Student: The target is a MazG-like NTP pyrophosphohydrolase domain protein from Chloroflexota: MLDQIRQINQGLDKRFPEGRDPFQIMTRLAEECGELAAQVNHFENSGVKRLKHGEPDKTKLAKEVMDVLRCALQIAAYYQAEGELEAVVAHSHRYMQAQGLIE

The starting binder is a nanobody, numbered sequentially along its chain: EVQLVESGGRLVRTGGSLRLSCAASGFTRPITFMGWFRQAPGKEREVVAAIYIAIGLITHASFVKGRFTISRDNAKNTVYLQMNSLKPEDTAVYYCAAIAKSPDKYRPGPYYWGQGTQVTVSS

The two are predicted to dock like this:
Amino acid sequence: MLDQIRQINQGLDKRFPEGRDPFQIMTRLAEECGELAAQVNHFENSGVKRLKHGEPDKTKLAKEVMDVLRCALQIAAYYQAEGELEAVVAHSHRYMQAQGLIE
Amino acid sequence: EVQLVESGGRLVRTGGSLRLSCAASGFTRPITFMGWFRQAPGKEREVVAAIYIAIGLITHASFVKGRFTISRDNAKNTVYLQMNSLKPEDTAVYYCAAIAKSPDKYRPGPYYWGQGTQVTVSS
């Protein structure tokens, strides 16, 4: 999953080289957080939202989750910190195992 | 035509205050970022303060440490930088920047810069 998102970001960087600015990336992340929040509101405010917009759509929710993840990973790539990201994830996972919270 | 016009830069004495303004015009899509940057002679441009409008987040560079405050008016087309307790090292050209919402999911939001306004702080 993460490797495919990295490949998408590599393709976007090639197609839109002007979009590699960290403030542009962070601005898009903020926008996608707002769109994800809108999906959460649709699932949780079912009566009014369903009458106006239909049933909540898990595929639309998943697209907004993917866009948030993609933008966050794009920041790590910009600062050449993908190795550090993998190390932090691995450390946190080992810590959780040591605490007996996961297998 | 999209324009950002900074104003308010001038000579002030150390310890003085100054308010910069940036007027945005010609945007056909919502502005989702506004920020102040500065560049002193022989130095790289650096962020001073920013507003990420979509989530209401305001950030300030650590070197301002409460001396500068970014704000935006209710019309959302003008951003300000209130600069207090000015020091000679604050001498720079101050630039306004904005990012508009992209028309689609993958195209980056267009990035715009003003021409800059000179701030000079004397001892």
């Amino acid at each position: 999953m993460l490797d495919q998102i990295r490949q998408i970001n590599q393709g976007l960087d090639k197609r839109f080289p002007e979009g590699r600015d960290p403030f542009q990336i962070m601005t898009r992340l903020a926008e996608e957080c707002g769109e994800l929040a809108a999906q959460v509101n649709h699932f949780e405010n079912s009566g009014v939202k369903r009458l106006k917009h239909g049933e909540p759509d898990k595929t639309k929710l998943a697209k907004e989750v993917m866009d948030v993840l993609r933008c966050a990973l794009q920041i790590a790539a910009y600062y050449q910190a993908e190795g550090e990201l993998e190390a932090v994830v691995a450390h946190s996972h080992r810590y959780m195992q040591a605490q007996g919270l996961i297998e | 035509e999209v324009q950002l016009v900074e104003s308010g830069g001038r000579l002030v004495r150390t310890g003085g205050s100054l308010r910069l303004s940036c007027a945005a015009s010609g945007f056909t899509r919502p502005i989702t970022f506004m920020g102040w940057f500065r560049q002193a002679p022989g130095k790289e441009r650096e962020v001073v303060a920013a507003i990420y409008i979509a989530i209401g987040l305001i950030t300030h560079a650590s070197f301002v440490k409460g001396r500068f405050t970014i704000s935006r008016d209710n019309a959302k087309n003008t951003v300000y930088l209130q600069m207090n307790s000015l020091k000679p090292e604050d001498t720079a050209v101050y630039y306004c920047a904005a990012i508009a919402k992209s028309p689609d999911k993958y195209r980056p939001g267009p990035y715009y810069w003003g021409q800059g306004t000179q701030v000079t702080v004397s001892s």

Tutor: However plausible they look, the structures and binding effects here are computed predictions, not measurements.

Student: Tighter or looser binding after I99S, in the binder's CDR3?

Tutor: Much looser, by prediction. Isoleucine rests against target F23, Q24 and T27, whereas the serine variant cannot be placed reliably on the target. Losing that nonpolar bulk probably removes an anchor.

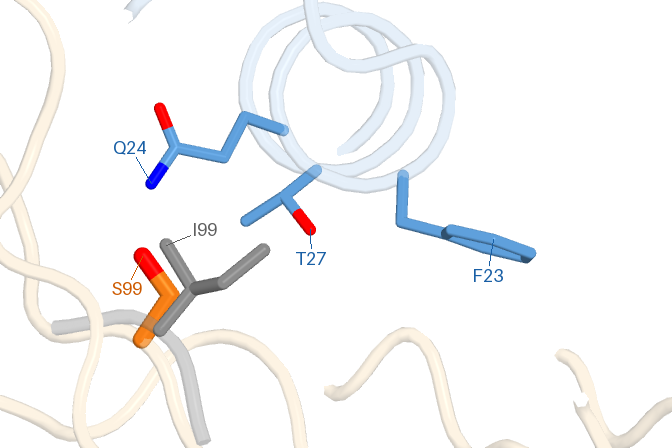
Binder mutation I99S, with the old side chain gray, the new one orange, and target F23, Q24 and T27 blue. Here and below, any dashes link polar atoms that lie close in one sampled model; only those that persist from model to model count as bonds in the text.

Student: Does R107Y, also in CDR3, tend to improve or spoil binding?

Tutor: It tends to spoil predicted binding. Tyrosine removes a positive charge near target R15 while keeping the contact with target F16 and the backbone hydrogen bond to R28. However, binder I99 loses target F23 and binder P108 trades target F16 for Q24, which may outweigh that relief.

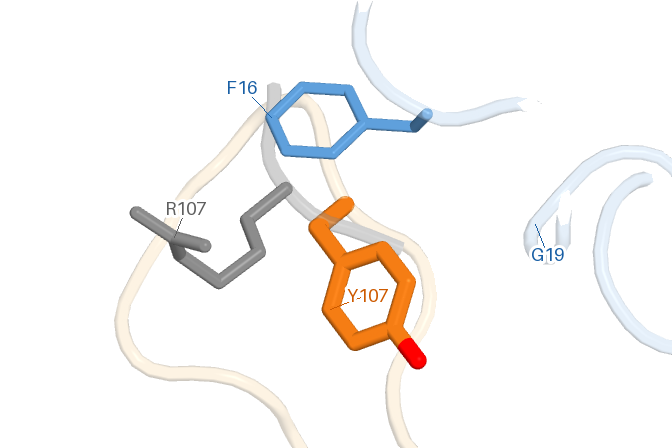
R107Y beside target F16 and G19.

Student: Is Y52I, in CDR2, expected to increase affinity?

Tutor: No, a large decrease is expected. Isoleucine still meets target M26 and T27, but binder A54 loses target E31 and binder I99 loses target T27. A branched side chain may fit this helix less well than a flat ring.

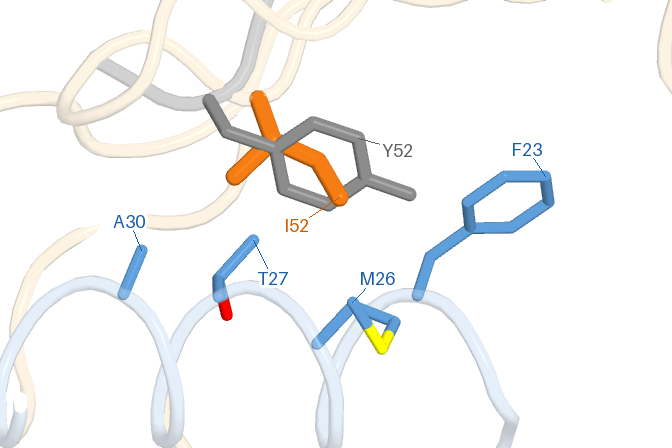
Y52I with target F23, M26, T27 and A30.

Student: How would you classify S102A in CDR3: affinity-enhancing, affinity-reducing or neutral?

Tutor: Neutral in the model, so the starting sequence remains the working design. Serine only grazes target R28, and alanine only grazes R28 and E31, so little seems to be at stake.

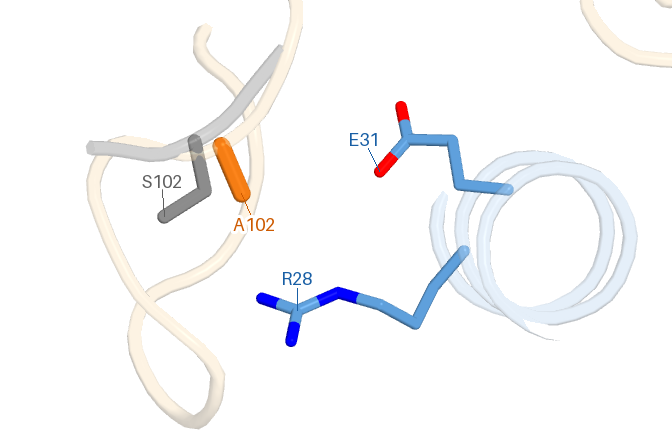
S102A near target R28 and E31.

Student: Could T32S, in CDR1, boost binding?

Tutor: Yes, a boost is predicted, and T32S enters the working design. Serine keeps threonine's packing and hydrogen bond with target E31. Binder S102 gains hydrogen bonds to that glutamate too, and binder R107 moves clear of target R15, though binder K105 loses its salt bridge to target E64. Dropping the methyl may let the loops settle differently.

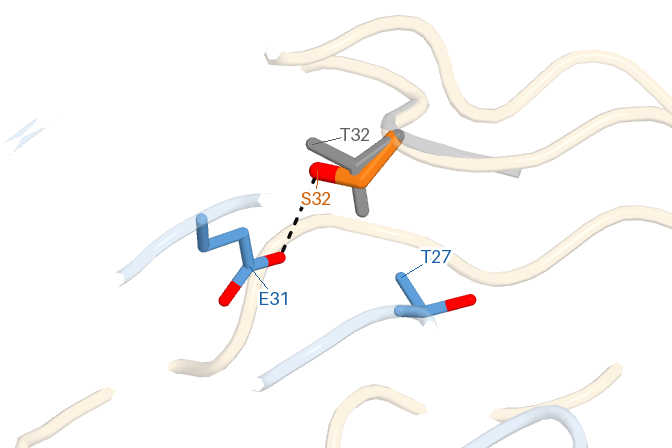
T32S beside target T27 and E31.

Student: Does S32Y make binding tighter or looser?

Tutor: Looser than the working design, the prediction says. Tyrosine touches target E31 but loses serine's hydrogen bond. That glutamate gains a salt bridge from binder K101, yet loses binder A54 and the backbone bond with binder S102. The ring may be too bulky here.

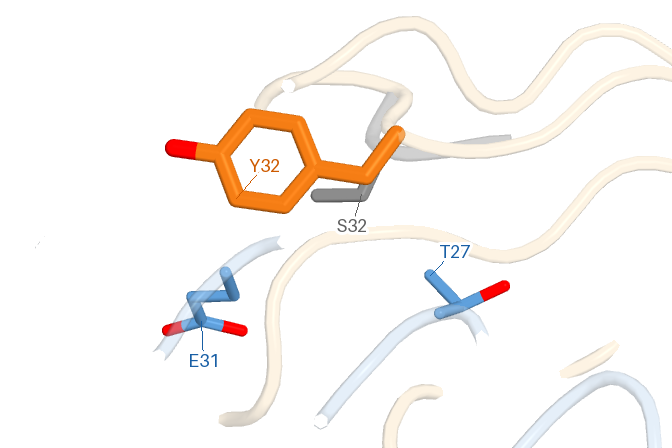
S32Y beside target T27 and E31.

Student: Would Y52F improve binding or spoil it?

Tutor: It is predicted to spoil it. Phenylalanine still lies against target M26 and T27, while binder S102 loses its backbone bond with target E31. The tyrosine hydroxyl seems to matter, although its own contacts do not show why.

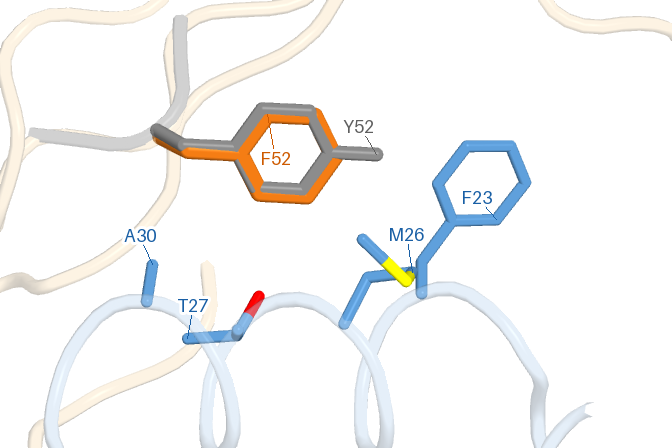
Y52F with target F23, M26, T27 and A30.

Student: Should we expect higher affinity from I99D?

Tutor: No, expect a large drop. Aspartate loses target F23 and only brushes Q24 and T27, and binder S102 loses its hydrogen bonds to target R28 and E31. New salt bridges from binder K105 do not compensate. A charge is probably costly where isoleucine covers an aromatic ring.

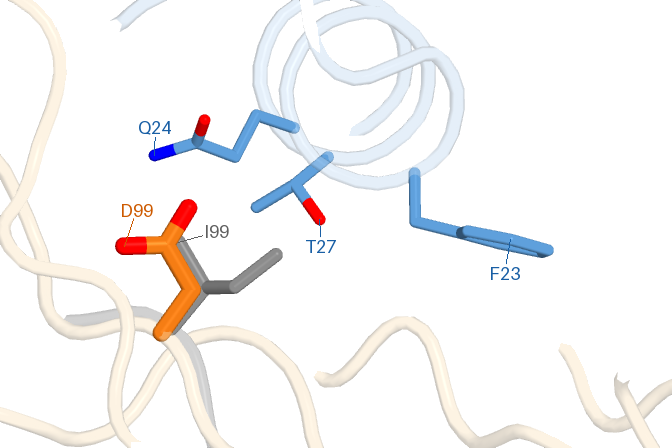
I99D with target F23, Q24 and T27.

Student: Is F33S, in CDR1, enhancing, reducing or neutral?

Tutor: Neutral for computed affinity, so F33 stays. Serine keeps contact with target F23 and T27 and adds a hydrogen bond to T27. Binder A50 and Y52 now reach target F23 as binder V47 lets go. These gains may offset the missing ring.

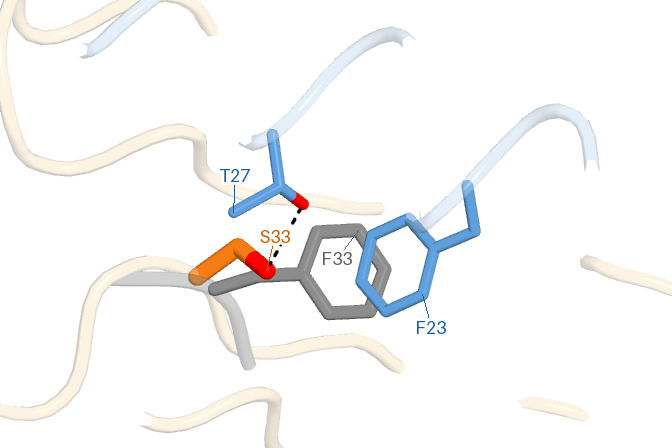
F33S beside target F23 and T27.

Student: Could F33V strengthen binding?

Tutor: No, it is predicted to weaken it greatly. Valine keeps target T27 but loses F23, and binder A54 comes away from target A30 and E31. Valine offers neither phenylalanine's reach nor serine's hydroxyl, which may explain the difference.

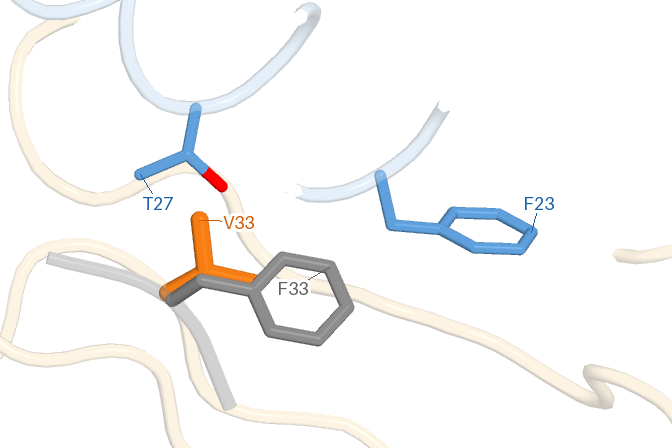
F33V beside target F23 and T27.

Student: Tighter or looser with F33Y?

Tutor: Neither, really, in the model, and the working design is unchanged. Tyrosine sits against target F23 and T27 just as phenylalanine does, and its hydroxyl finds no new partner.

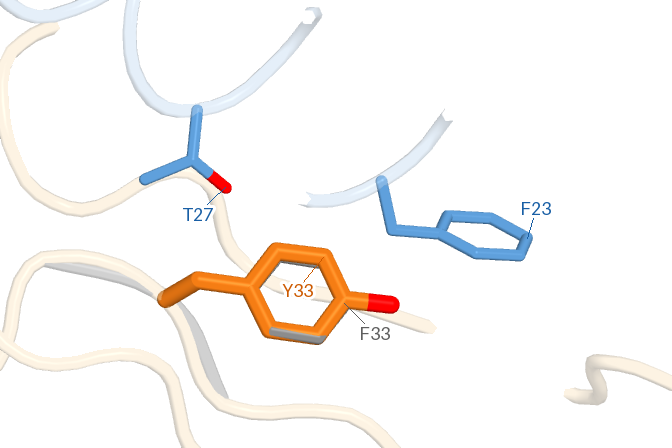
F33Y beside target F23 and T27.

Student: Does F33L tend to help or harm binding?

Tutor: It tends to harm modelled binding. Leucine loses target F23 and scarcely reaches T27, although binder Y52 gains target A30. Being hydrophobic is apparently not enough at this position.

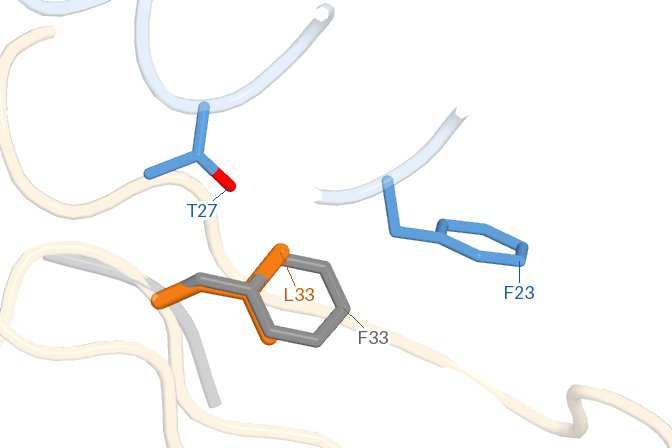
F33L beside target F23 and T27.

Student: Is affinity expected to rise with Y52A?

Tutor: No, a steep fall is expected. Alanine gives up target M26 and T27 and holds no lasting contact, while nearby binder A54 loses target A30 and E31. The tyrosine probably helps seat CDR2 on the helix.

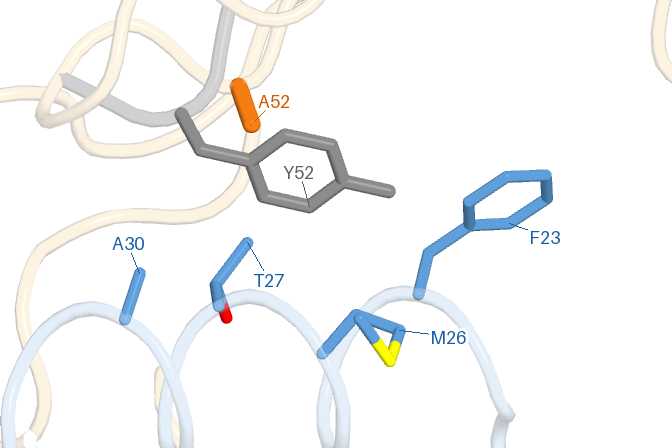
Y52A with target F23, M26, T27 and A30.

Student: How would you classify the S32A trial?

Tutor: Neutral by prediction, so S32 stays. Alanine loses the hydrogen bond to target E31 and only skims T27 and E31. Binder K105 gains salt bridges to target E32 and E64, perhaps compensating. The hydrogen bond at position 32 thus looks dispensable.

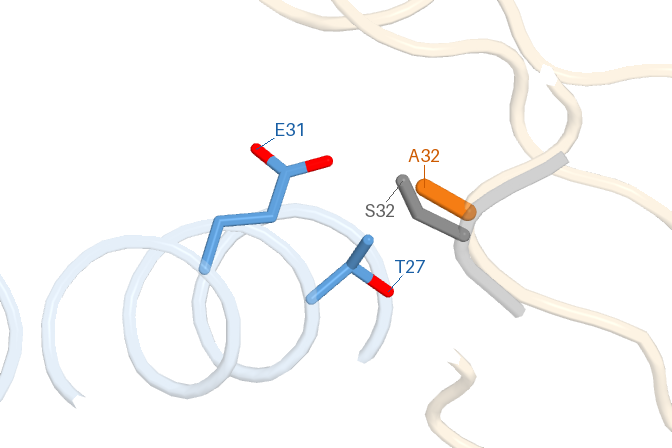
S32A beside target T27 and E31.

Student: Might Y52H boost binding?

Tutor: No, predicted binding falls. Histidine touches target F23 in place of M26 and T27. Binder S32 also loses target E31, and binder F33 loses target T27. The smaller, more polar ring seems to sit differently and unsettle its neighbors.

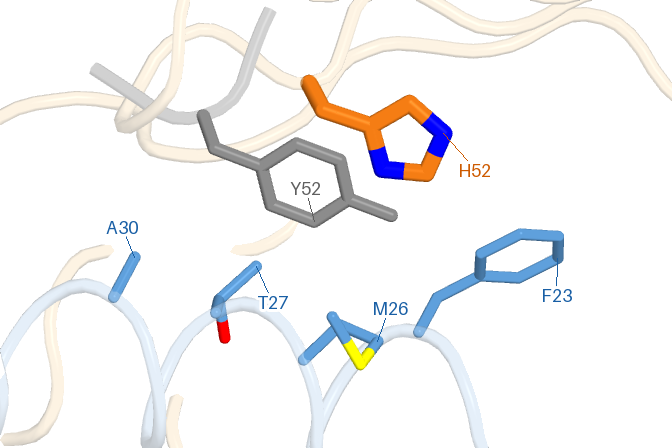
Y52H with target F23, M26, T27 and A30.

Student: Is binding tighter or looser after D104E, in CDR3?

Tutor: Tighter, as computed, and the mutation joins the working design. Aspartate makes a backbone hydrogen bond to target R28, whereas glutamate forms a salt bridge with target R15, probably thanks to its extra length. Binder Y106 gains contacts with target F16 and R70 and a backbone bond to R20, though binder S102 loses its bonds to target R28 and E31.

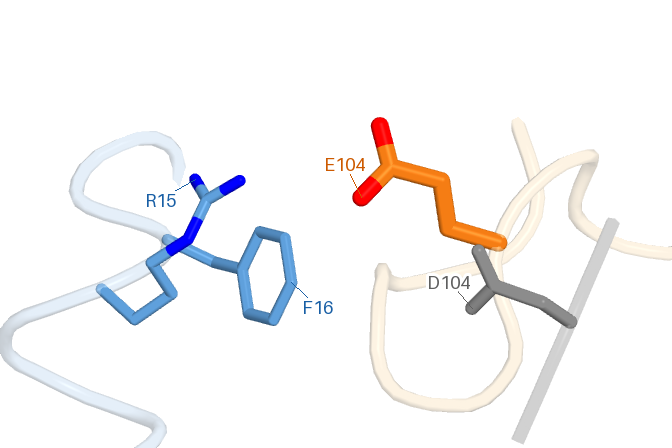
D104E near target R15 and F16.

Student: Which design comes out best overall?

Tutor: The one carrying T32S and D104E. It is predicted to bind better than the start, with moderate confidence in its modelled interface: EVQLVESGGRLVRTGGSLRLSCAASGFTRPISFMGWFRQAPGKEREVVAAIYIAIGLITHASFVKGRFTISRDNAKNTVYLQMNSLKPEDTAVYYCAAIAKSPEKYRPGPYYWGQGTQVTVSS

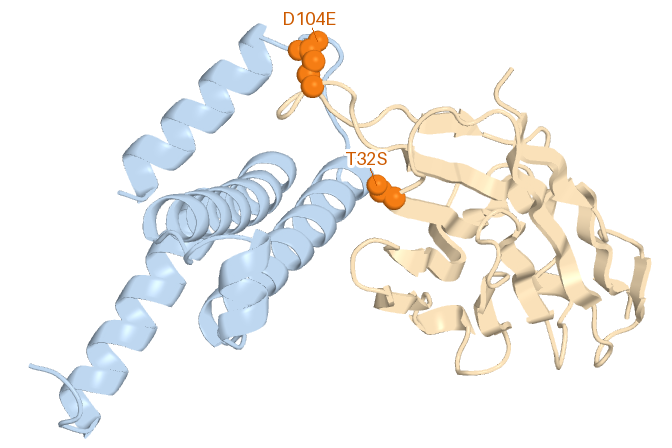
The final complex, with the target pale blue, the binder pale orange, and the side chains changed by T32S and D104E as orange spheres.

Student: What does this target want from a binder?

Tutor: The predictions favor close packing along the target helix from F23 to E31. Keep binder I99 against target F23, Q24 and T27, and binder Y52 against target M26 and T27, with the binder's framework residues F37 and V47 also covering target F23. Binder position 33 does well with phenylalanine or tyrosine and tolerates serine. Position 32, facing target E31, favors something small, serine or alanine. In CDR3, glutamate at 104 is favored for pairing with target R15, and arginine is preferred to tyrosine at 107.

The predictions argue against serine or aspartate at 99, valine or leucine at 33, a bulky tyrosine at 32, and every replacement tried for Y52, even phenylalanine.